The starting design is an 86-residue minibinder modelled against an ArsA family ATPase from Gammaproteobacteria. It lays its third strand alongside a target strand, pairing backbone to backbone, and rests its first helix on a largely hydrophobic surface near the target's C-terminus.

Target sequence: MADPAEHATNGMNERNKAITETLLARQRLLQRTREILTDARQSALLFVLTPEKLPILETARAVQSLQQEKLPLAGLVVNRILPDSADGDFLAARRAQEQVHLAQIAQDFASLPRFKVPLQATDIQGLTALQSMASLLKQAGL

Starting binder sequence: RVRYRVRVDGLEIEIFAKDADAEFFPSDRLPIVLAFPPFDPLGDDEDIAGDLALAIAIALRVAERTGRRRIRVIVVDFDDDARRRR

Predicted complex (target, then binder):
Amino acid sequence: MADPAEHATNGMNERNKAITETLLARQRLLQRTREILTDARQSALLFVLTPEKLPILETARAVQSLQQEKLPLAGLVVNRILPDSADGDFLAARRAQEQVHLAQIAQDFASLPRFKVPLQATDIQGLTALQSMASLLKQAGL
Amino acid sequence: RVRYRVRVDGLEIEIFAKDADAEFFPSDRLPIVLAFPPFDPLGDDEDIAGDLALAIAIALRVAERTGRRRIRVIVVDFDDDARRRR
Repeated sequence: MADPAEHATNGMNERNKAITETLLARQRLLQRTREILTDARQSALLFVLTPEKLPILETARAVQSLQQEKLPLAGLVVNRILPDSADGDFLAARRAQEQVHLAQIAQDFASLPRFKVPLQATDIQGLTALQSMASLLKQAGL
Repeated sequence: RVRYRVRVDGLEIEIFAKDADAEFFPSDRLPIVLAFPPFDPLGDDEDIAGDLALAIAIALRVAERTGRRRIRVIVVDFDDDARRRR
């Protein structure tokens, strides 16, 4: 986007160009999100977070920003939740800490659908594992 | 610019990550936008296998729910500053 008024500052334009390109990348990201959401009959915006303090805080900021812009948000995917089958004294203690964070998510995002995905026991490999994960998403409500 | 392509028995999933231009085809593909939190951006962790697996699983589930066989997943890094940290 060349503006005739910018011709007068050629040397500064090289530095401003690098800064401008960074800002344009941010703006293009927001623009693409809006374009996808304005075709809302065929699109969905989902946030993915783990039940930890920092992801919760950053998600809350993002959700607030989208709500201020009136952009539809289909929900949250809460990933890597300790499964009920993960037992033992150490994991029971970790599960208790996780429950505090899950309660915070339920409170902070009460108005949004939330889809809980358990932590998988092994790496997800191959089509069968992917289809099993899709079934877990269905059971979670997606 | 497609970064990953997955085909499963006639279901086509295209995943654009970090380098997606404004080339969303307003075509017959169903778009899904996934936003990840900033502390774990897709680009900094070269082991993106878990995030990719989740994206594919979401696409599989959405395809089953909607009957759509062509899905486009757009993965965005919610933290705009992640693109400037290079």

Binder Val33 and Ala35 make the strand's hydrogen bonds to target Ala44, Leu46 and Val48. Along the first helix, binder Leu54, Ala57, Ile58 and Arg61 meet a patch that includes target Met133, Leu137 and Leu142. On the other side of the strand, binder Phe78 leans on target Phe47.

All structures and outcomes here come from computation, not from experiment. Each design is built on the reference, the best design so far, and compared with it. A swap is carried forward only when its design becomes the new reference.

## Design 1: positions 58 and 61

Checked in silico, valine in place of Ile58 with tyrosine in place of Arg61 looks like a large downgrade. In the reference, binder Ile58 packs against target Leu137 and Leu142, while Arg61 lies along target Lys138 and hydrogen-bonds to the Leu142 backbone. The variant has no reliable pose. Valine offers less bulk and tyrosine replaces a flexible chain with a stiff ring, but their effects cannot be separated.

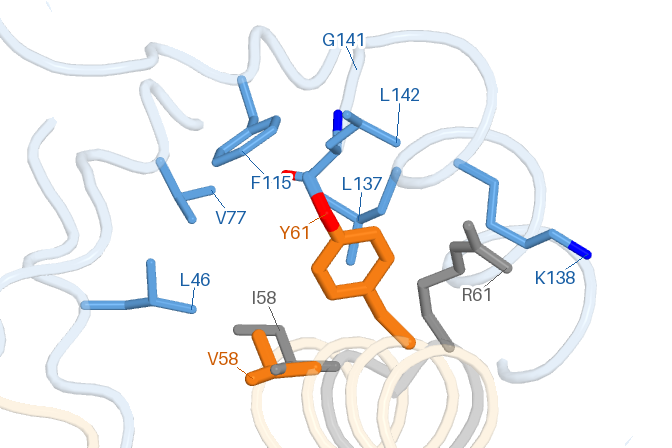
Valine in place of Ile58 and tyrosine in place of Arg61, with old side chains gray, new ones orange, and target residues, including Leu137, Lys138 and Leu142, blue. Only one of the repeated predictions is pictured each time, with dashes for its possible hydrogen bonds; the text follows the consensus of the predictions, so the two can differ.

## Design 2: position 56

Tyrosine in place of Ile56 is flagged for a possible loss of predicted affinity. Either side chain touches target Leu130, but the binder shifts and its Glu64 loses a salt bridge to target Lys138. The larger ring may nudge the helix out of place.

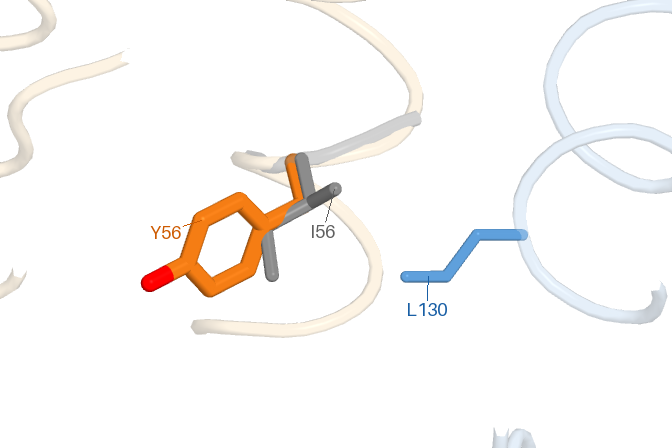
Tyrosine in place of Ile56, beside target Leu130.

## Design 3: position 36

With valine in place of Phe36, the binder is expected to bind less tightly. The phenylalanine, just past the paired strand, covers target Val48. Valine hardly reaches it and the pose moves, suggesting that hydrophobic character needs enough length to be useful here.

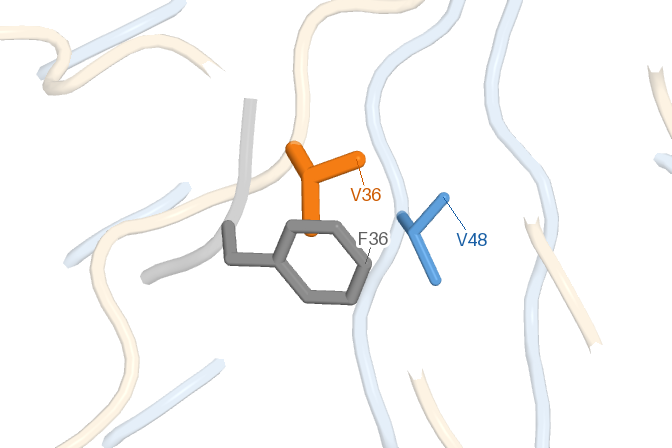
Valine in place of Phe36, beside target Val48.

## Design 4: position 57

The design with valine in place of Ala57 is predicted to bind far more weakly than the reference. Alanine's methyl group sits against target Met133, and with valine no dependable pose emerges. There is probably too little room between the helices for a branched side chain.

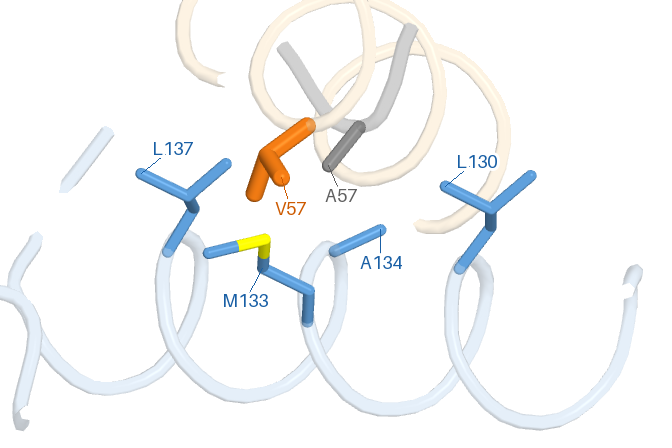
Valine in place of Ala57, laid onto the earlier design's pose, with target Leu130, Met133, Ala134 and Leu137.

## Design 5: position 61

For predicted binding, glutamate in place of Arg61 makes the binder far inferior to the reference. Arginine sits near the like charge of target Lys138, so an acid might seem a natural fit, yet the variant cannot be placed with confidence. Arginine's long reach and its hydrogen bond to the target Leu142 backbone probably outweigh the repulsion.

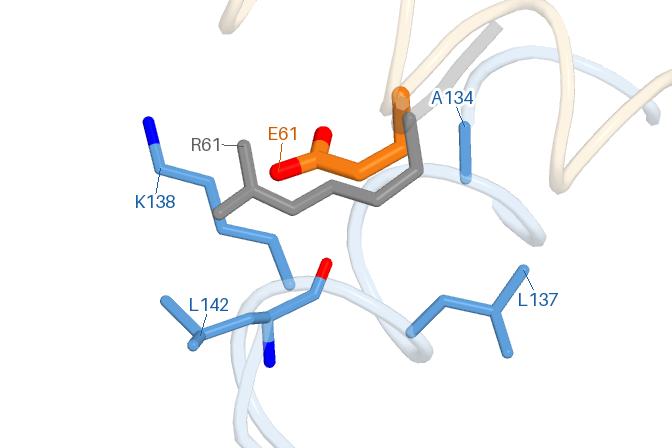
Glutamate in place of Arg61, with target Ala134, Leu137, Lys138 and Leu142.

## Design 6: positions 35 and 82

With asparagine in place of Ala35 and leucine in place of Ala82, modelled binding is better than that of the reference. Asn35 keeps the backbone bonds to target Leu46 and Val48 and the packing on Phe47. Leu82 reaches target Thr22, where alanine had no lasting contact.

The binder also resettles. Its Pro31, Val33 and Phe78 gain target Ala40, Thr33 and Leu29, respectively, while its Leu54 leaves target Val48 and Val77 and its Ile58 leaves Leu142. This design cannot apportion credit between the swaps. Both are carried forward in the new reference.

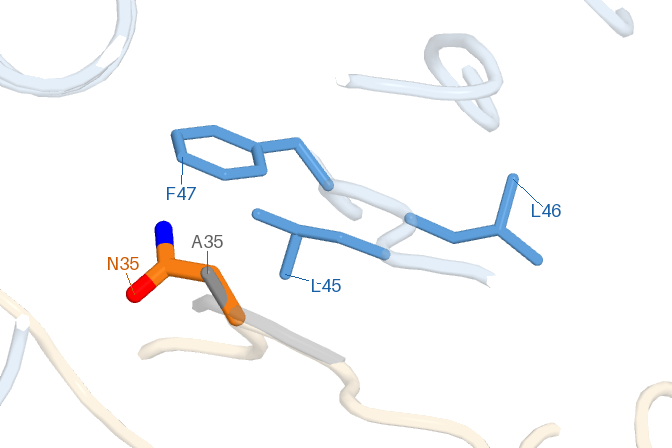
Asparagine in place of Ala35, with target Leu45, Leu46 and Phe47.

## Design 7: position 54

In silico, isoleucine in place of Leu54 looks like a major step down. It keeps leucine's contacts with target Asn79, Met133 and Leu137 and adds Val77 and Val117. However, the pose shifts, and binder Pro31 and Val33 lose packing on target Ile36, Ala40 and Thr33. Branching next to the backbone may seat the helix differently, at a cost elsewhere.

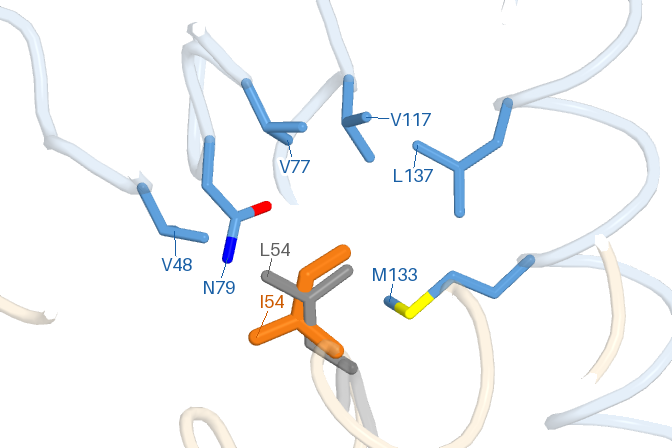
Isoleucine in place of Leu54, with target Val77, Asn79, Val117, Met133 and Leu137.

## Design 8: positions 35 and 53

Arginine in place of Asn35 with leucine in place of Ala53 points to a possible large drop in predicted affinity. Arg35 preserves the strand pairing. Leu53 meets target Ala129 and Leu130 instead of alanine's partner, Ile124. The binder moves, gaining some loop packing but losing the contact between its Val8 and target Leu127. Added bulk at either site could be responsible.

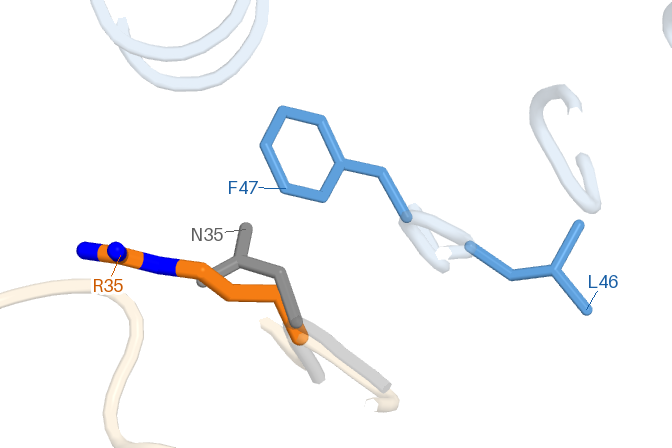
Arginine in place of Asn35, with target Leu46 and Phe47.

## Design 9: position 37

With aspartate in place of Pro37, the binder is expected to hold on far less tightly. Proline only grazes target Val48 in the reference, and aspartate finds no lasting partner, yet the binder adopts a different pose. Proline's value may lie in stiffening the loop after the strand.

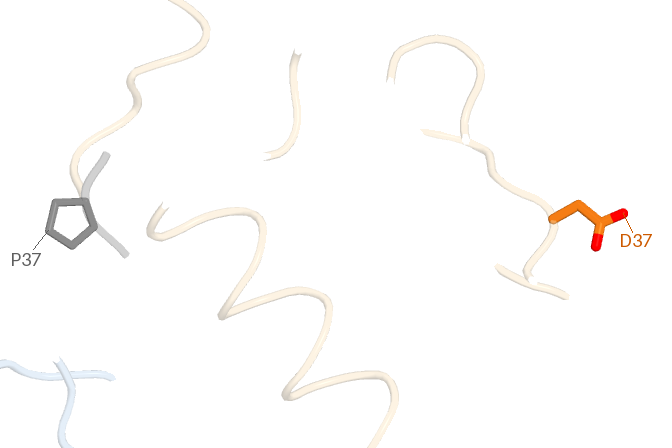
Aspartate in place of Pro37, with the old binder laid onto the new pose and no target residue close enough to draw.

## Design 10: position 54

Asparagine in place of Leu54 gives a design predicted to bind much more weakly than the reference, with no trustworthy pose. Although similar to leucine in shape, asparagine is polar. Burying its amide against target Met133 and Leu137 would probably cost hydrogen bonds to water with little in return.

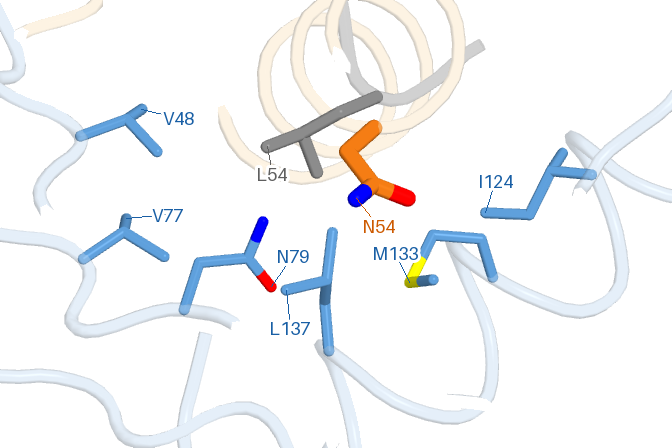
Asparagine in place of Leu54, with target residues including Val77, Asn79, Met133 and Leu137.

## Design 11: position 35

Histidine in place of Asn35 leaves the binder inferior to the reference in predicted binding. The backbone bonds and the contact with target Phe47 persist. Binder Leu54 regains target Val48 and Val77, while binder Ile74 loses target Ile36. These exchanges do not clearly explain the decline.

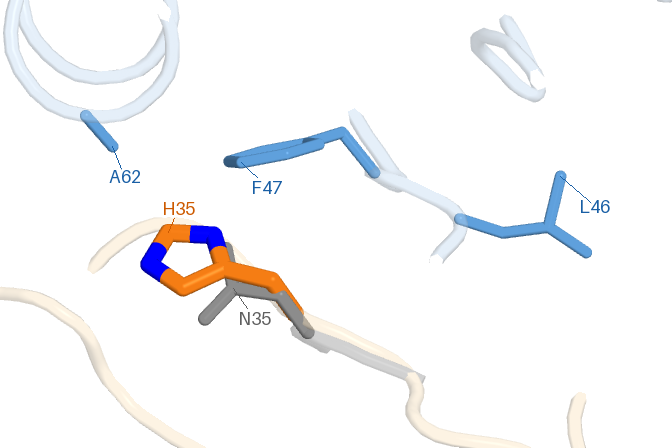
Histidine in place of Asn35, with target Leu46, Phe47 and Ala62.

## Design 12: position 35

Computed binding with threonine in place of Asn35 is far worse than that of the reference. Threonine usually suits strands, and the pairing survives. Still, the binder shifts, and despite some new packing its Pro31, Val33 and Ile74 lose target Ala40, Thr33 and Ile36. Its branch may sit awkwardly beside target Phe47.

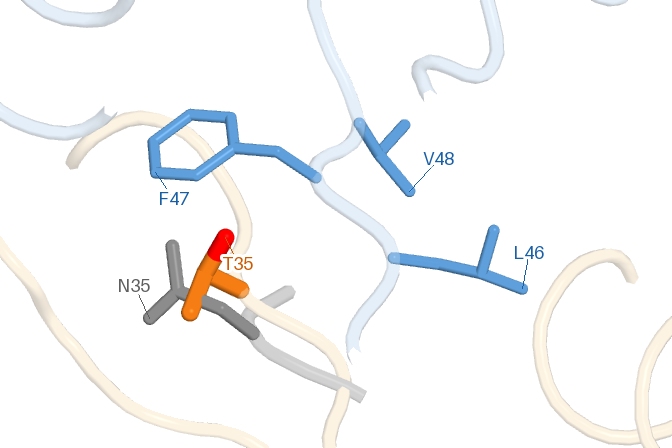
Threonine in place of Asn35, with target Leu46, Phe47 and Val48.

## Design 13: position 35

Checked alone in silico, arginine in place of Asn35 looks like a downgrade. The local contacts hold, and binder Pro31 adds a backbone bond to target Ala44, but binder Val33 and Phe78 both lose target Thr33. The decline is milder than in design 8, suggesting that leucine at 53 adds to the loss there.

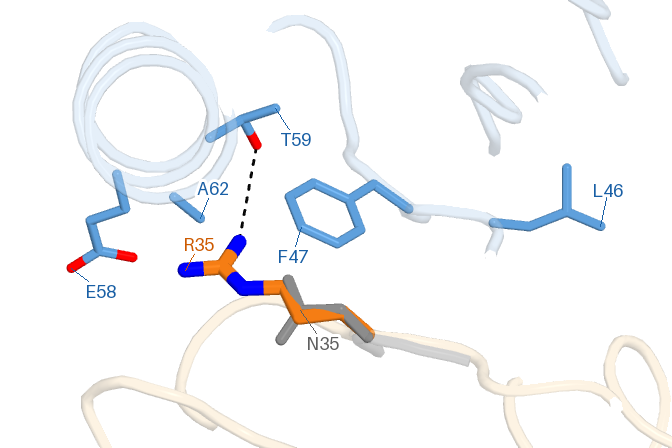
Arginine in place of Asn35, with target Leu46, Phe47, Glu58, Thr59 and Ala62.

## Design 14: positions 78 and 81

Proline in place of Phe78 with glutamate in place of Asp81 is flagged for a possible steep loss of predicted affinity. In the reference, binder Phe78 nestles among target Leu29, Leu30, Thr33, Phe47 and Leu66. Proline merely brushes target Ala62, and Glu81 loses aspartate's contact with target Thr22. Emptying that hydrophobic site is the likelier cause, though neither swap is tested alone.

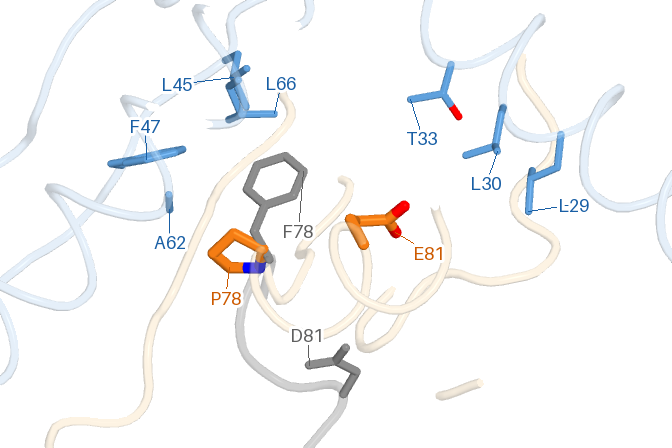
Proline in place of Phe78 and glutamate in place of Asp81, with target residues including Leu29, Leu30, Thr33, Phe47 and Leu66.

## Design 15: positions 53 and 61

With tyrosine in place of Ala53 and methionine in place of Arg61, the binder is expected to bind far less tightly. No convincing pose is found. Tyrosine may crowd the spot where alanine meets target Ile124, and methionine cannot reproduce arginine's side-chain hydrogen bonding. Either could be at fault.

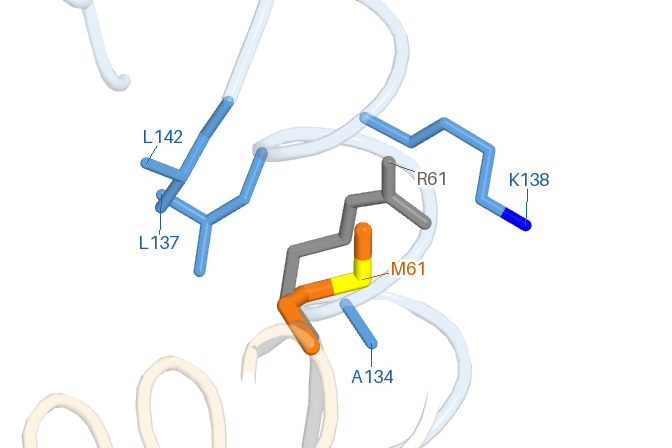
Methionine in place of Arg61, with target Ala134, Leu137, Lys138 and Leu142.

## Design 16: positions 9 and 53

The design with isoleucine in place of Asp9 and glycine in place of Ala53 is predicted to bind much less strongly than the reference. Position 9 trades a hydrogen bond to target Gln131 for packing on Leu127. Glycine scarcely contacts target Ile124 or Leu130, and the pose slips. The lost bond and a more flexible helix are both plausible causes.

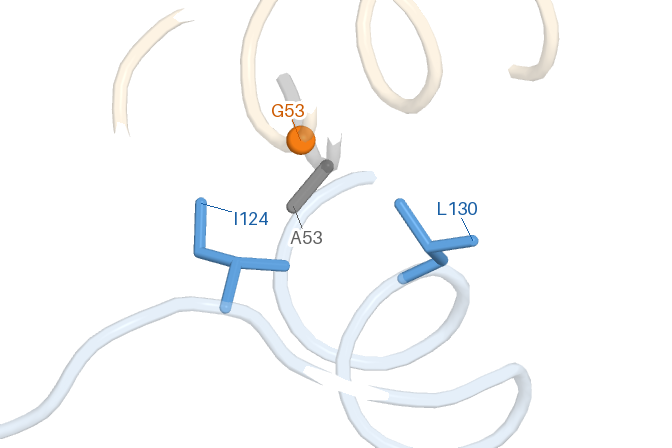
Glycine in place of Ala53, with target Ile124 and Leu130.

## Design 17: position 30

In predicted binding, phenylalanine in place of Leu30 makes the binder superior to the reference. Leucine touches only target Gln42, whereas the ring extends across Gln42, Ser43 and Ala44. Binder Phe24 gains target Thr33 and Leu37, and binder Pro26 gains Leu29, although some packing is lost, including binder Ile58 on target Leu137. The broad ring probably steadies this end of the paired strand. The swap is carried forward in the new reference.

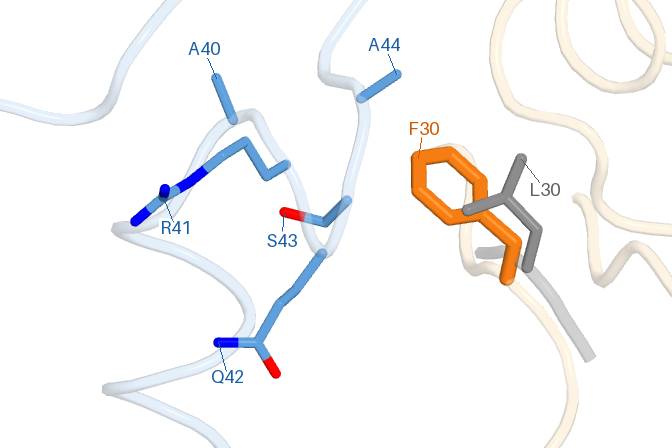
Phenylalanine in place of Leu30, with target Ala40, Arg41, Gln42, Ser43 and Ala44.

## Design 18: position 35

With alanine in place of Asn35, restoring the starting residue, modelled binding is worse than that of the reference. The strand contacts are unchanged. Binder Pro37 and Pro38 gain target Pro55 and Glu58, but binder Leu54 loses target Asn79 and Leu137. This isolates a benefit from asparagine in the current background, though its own contacts do not reveal why.

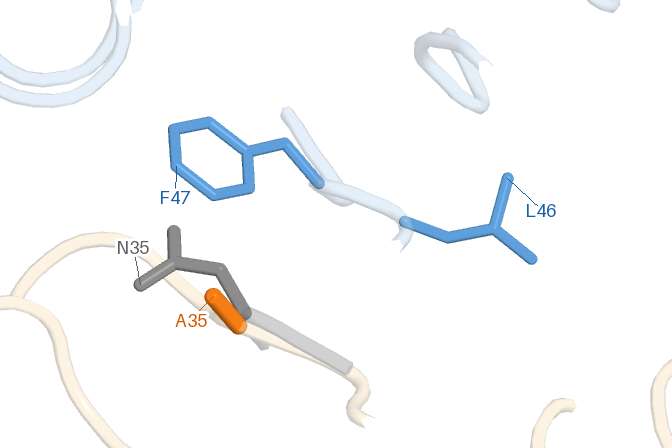
Alanine in place of Asn35, with target Leu46 and Phe47.

## Design 19: position 54

In silico, methionine in place of Leu54 looks like a wash. It touches the same target residues as isoleucine in design 7, including Val77 and Val117, but the binder stays in position, with a few contacts exchanged elsewhere. A flexible hydrophobic chain, unbranched near the backbone, apparently fits about as well as leucine. The reference keeps Leu54.

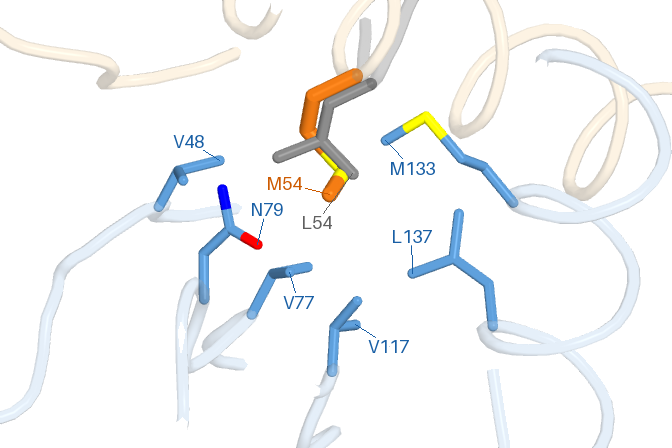
Methionine in place of Leu54, with target Val77, Asn79, Val117, Met133 and Leu137.

## What this target wants from a binder

The best overall is design 17, with phenylalanine in place of Leu30, asparagine in place of Ala35 and leucine in place of Ala82. It is predicted to bind far better than the start, with a confidently modelled interface.

Final binder sequence: RVRYRVRVDGLEIEIFAKDADAEFFPSDRFPIVLNFPPFDPLGDDEDIAGDLALAIAIALRVAERTGRRRIRVIVVDFDDDLRRRR

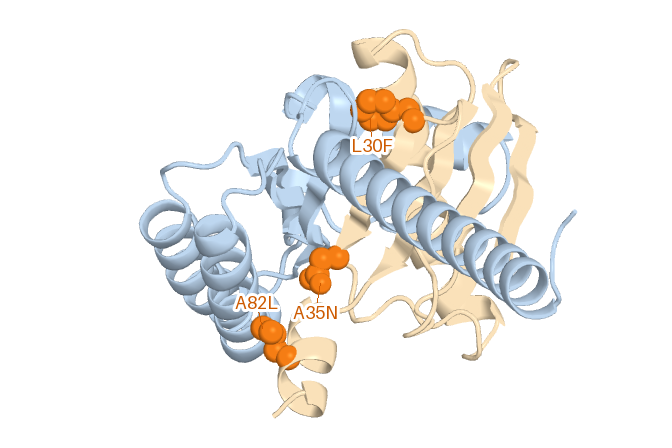
The whole final complex, with the target pale blue, the binder pale orange and the side chains that differ from the start as orange spheres.

The predictions favor a binder strand that pairs with target Ala44, Leu46 and Val48 through positions 31, 33 and 35. Around it they favor an aromatic ring at binder position 30 over target Gln42 to Ala44, phenylalanine at 36 against target Val48, and proline at 37. At 35, asparagine outperforms alanine, histidine, arginine and threonine, although all keep the same backbone bonds.

On the binder's first helix, they favor leucine or methionine at 54, a small alanine at 57 against target Met133, and arginine at 61 reaching the target Leu142 backbone. Isoleucine is preferred to tyrosine at 56. Keeping Ala53 and Phe78 also looks prudent, though both are changed only in paired swaps. Leu82, which finally rests on target Ser65, is never tested alone.

The predictions argue against branching next to the backbone at binder positions 35, 54 and 57, a polar amide at 54, and reversing the charge at 61 to match a nearby lysine. Extra local contacts are favored only when the strand and helix can both remain well seated.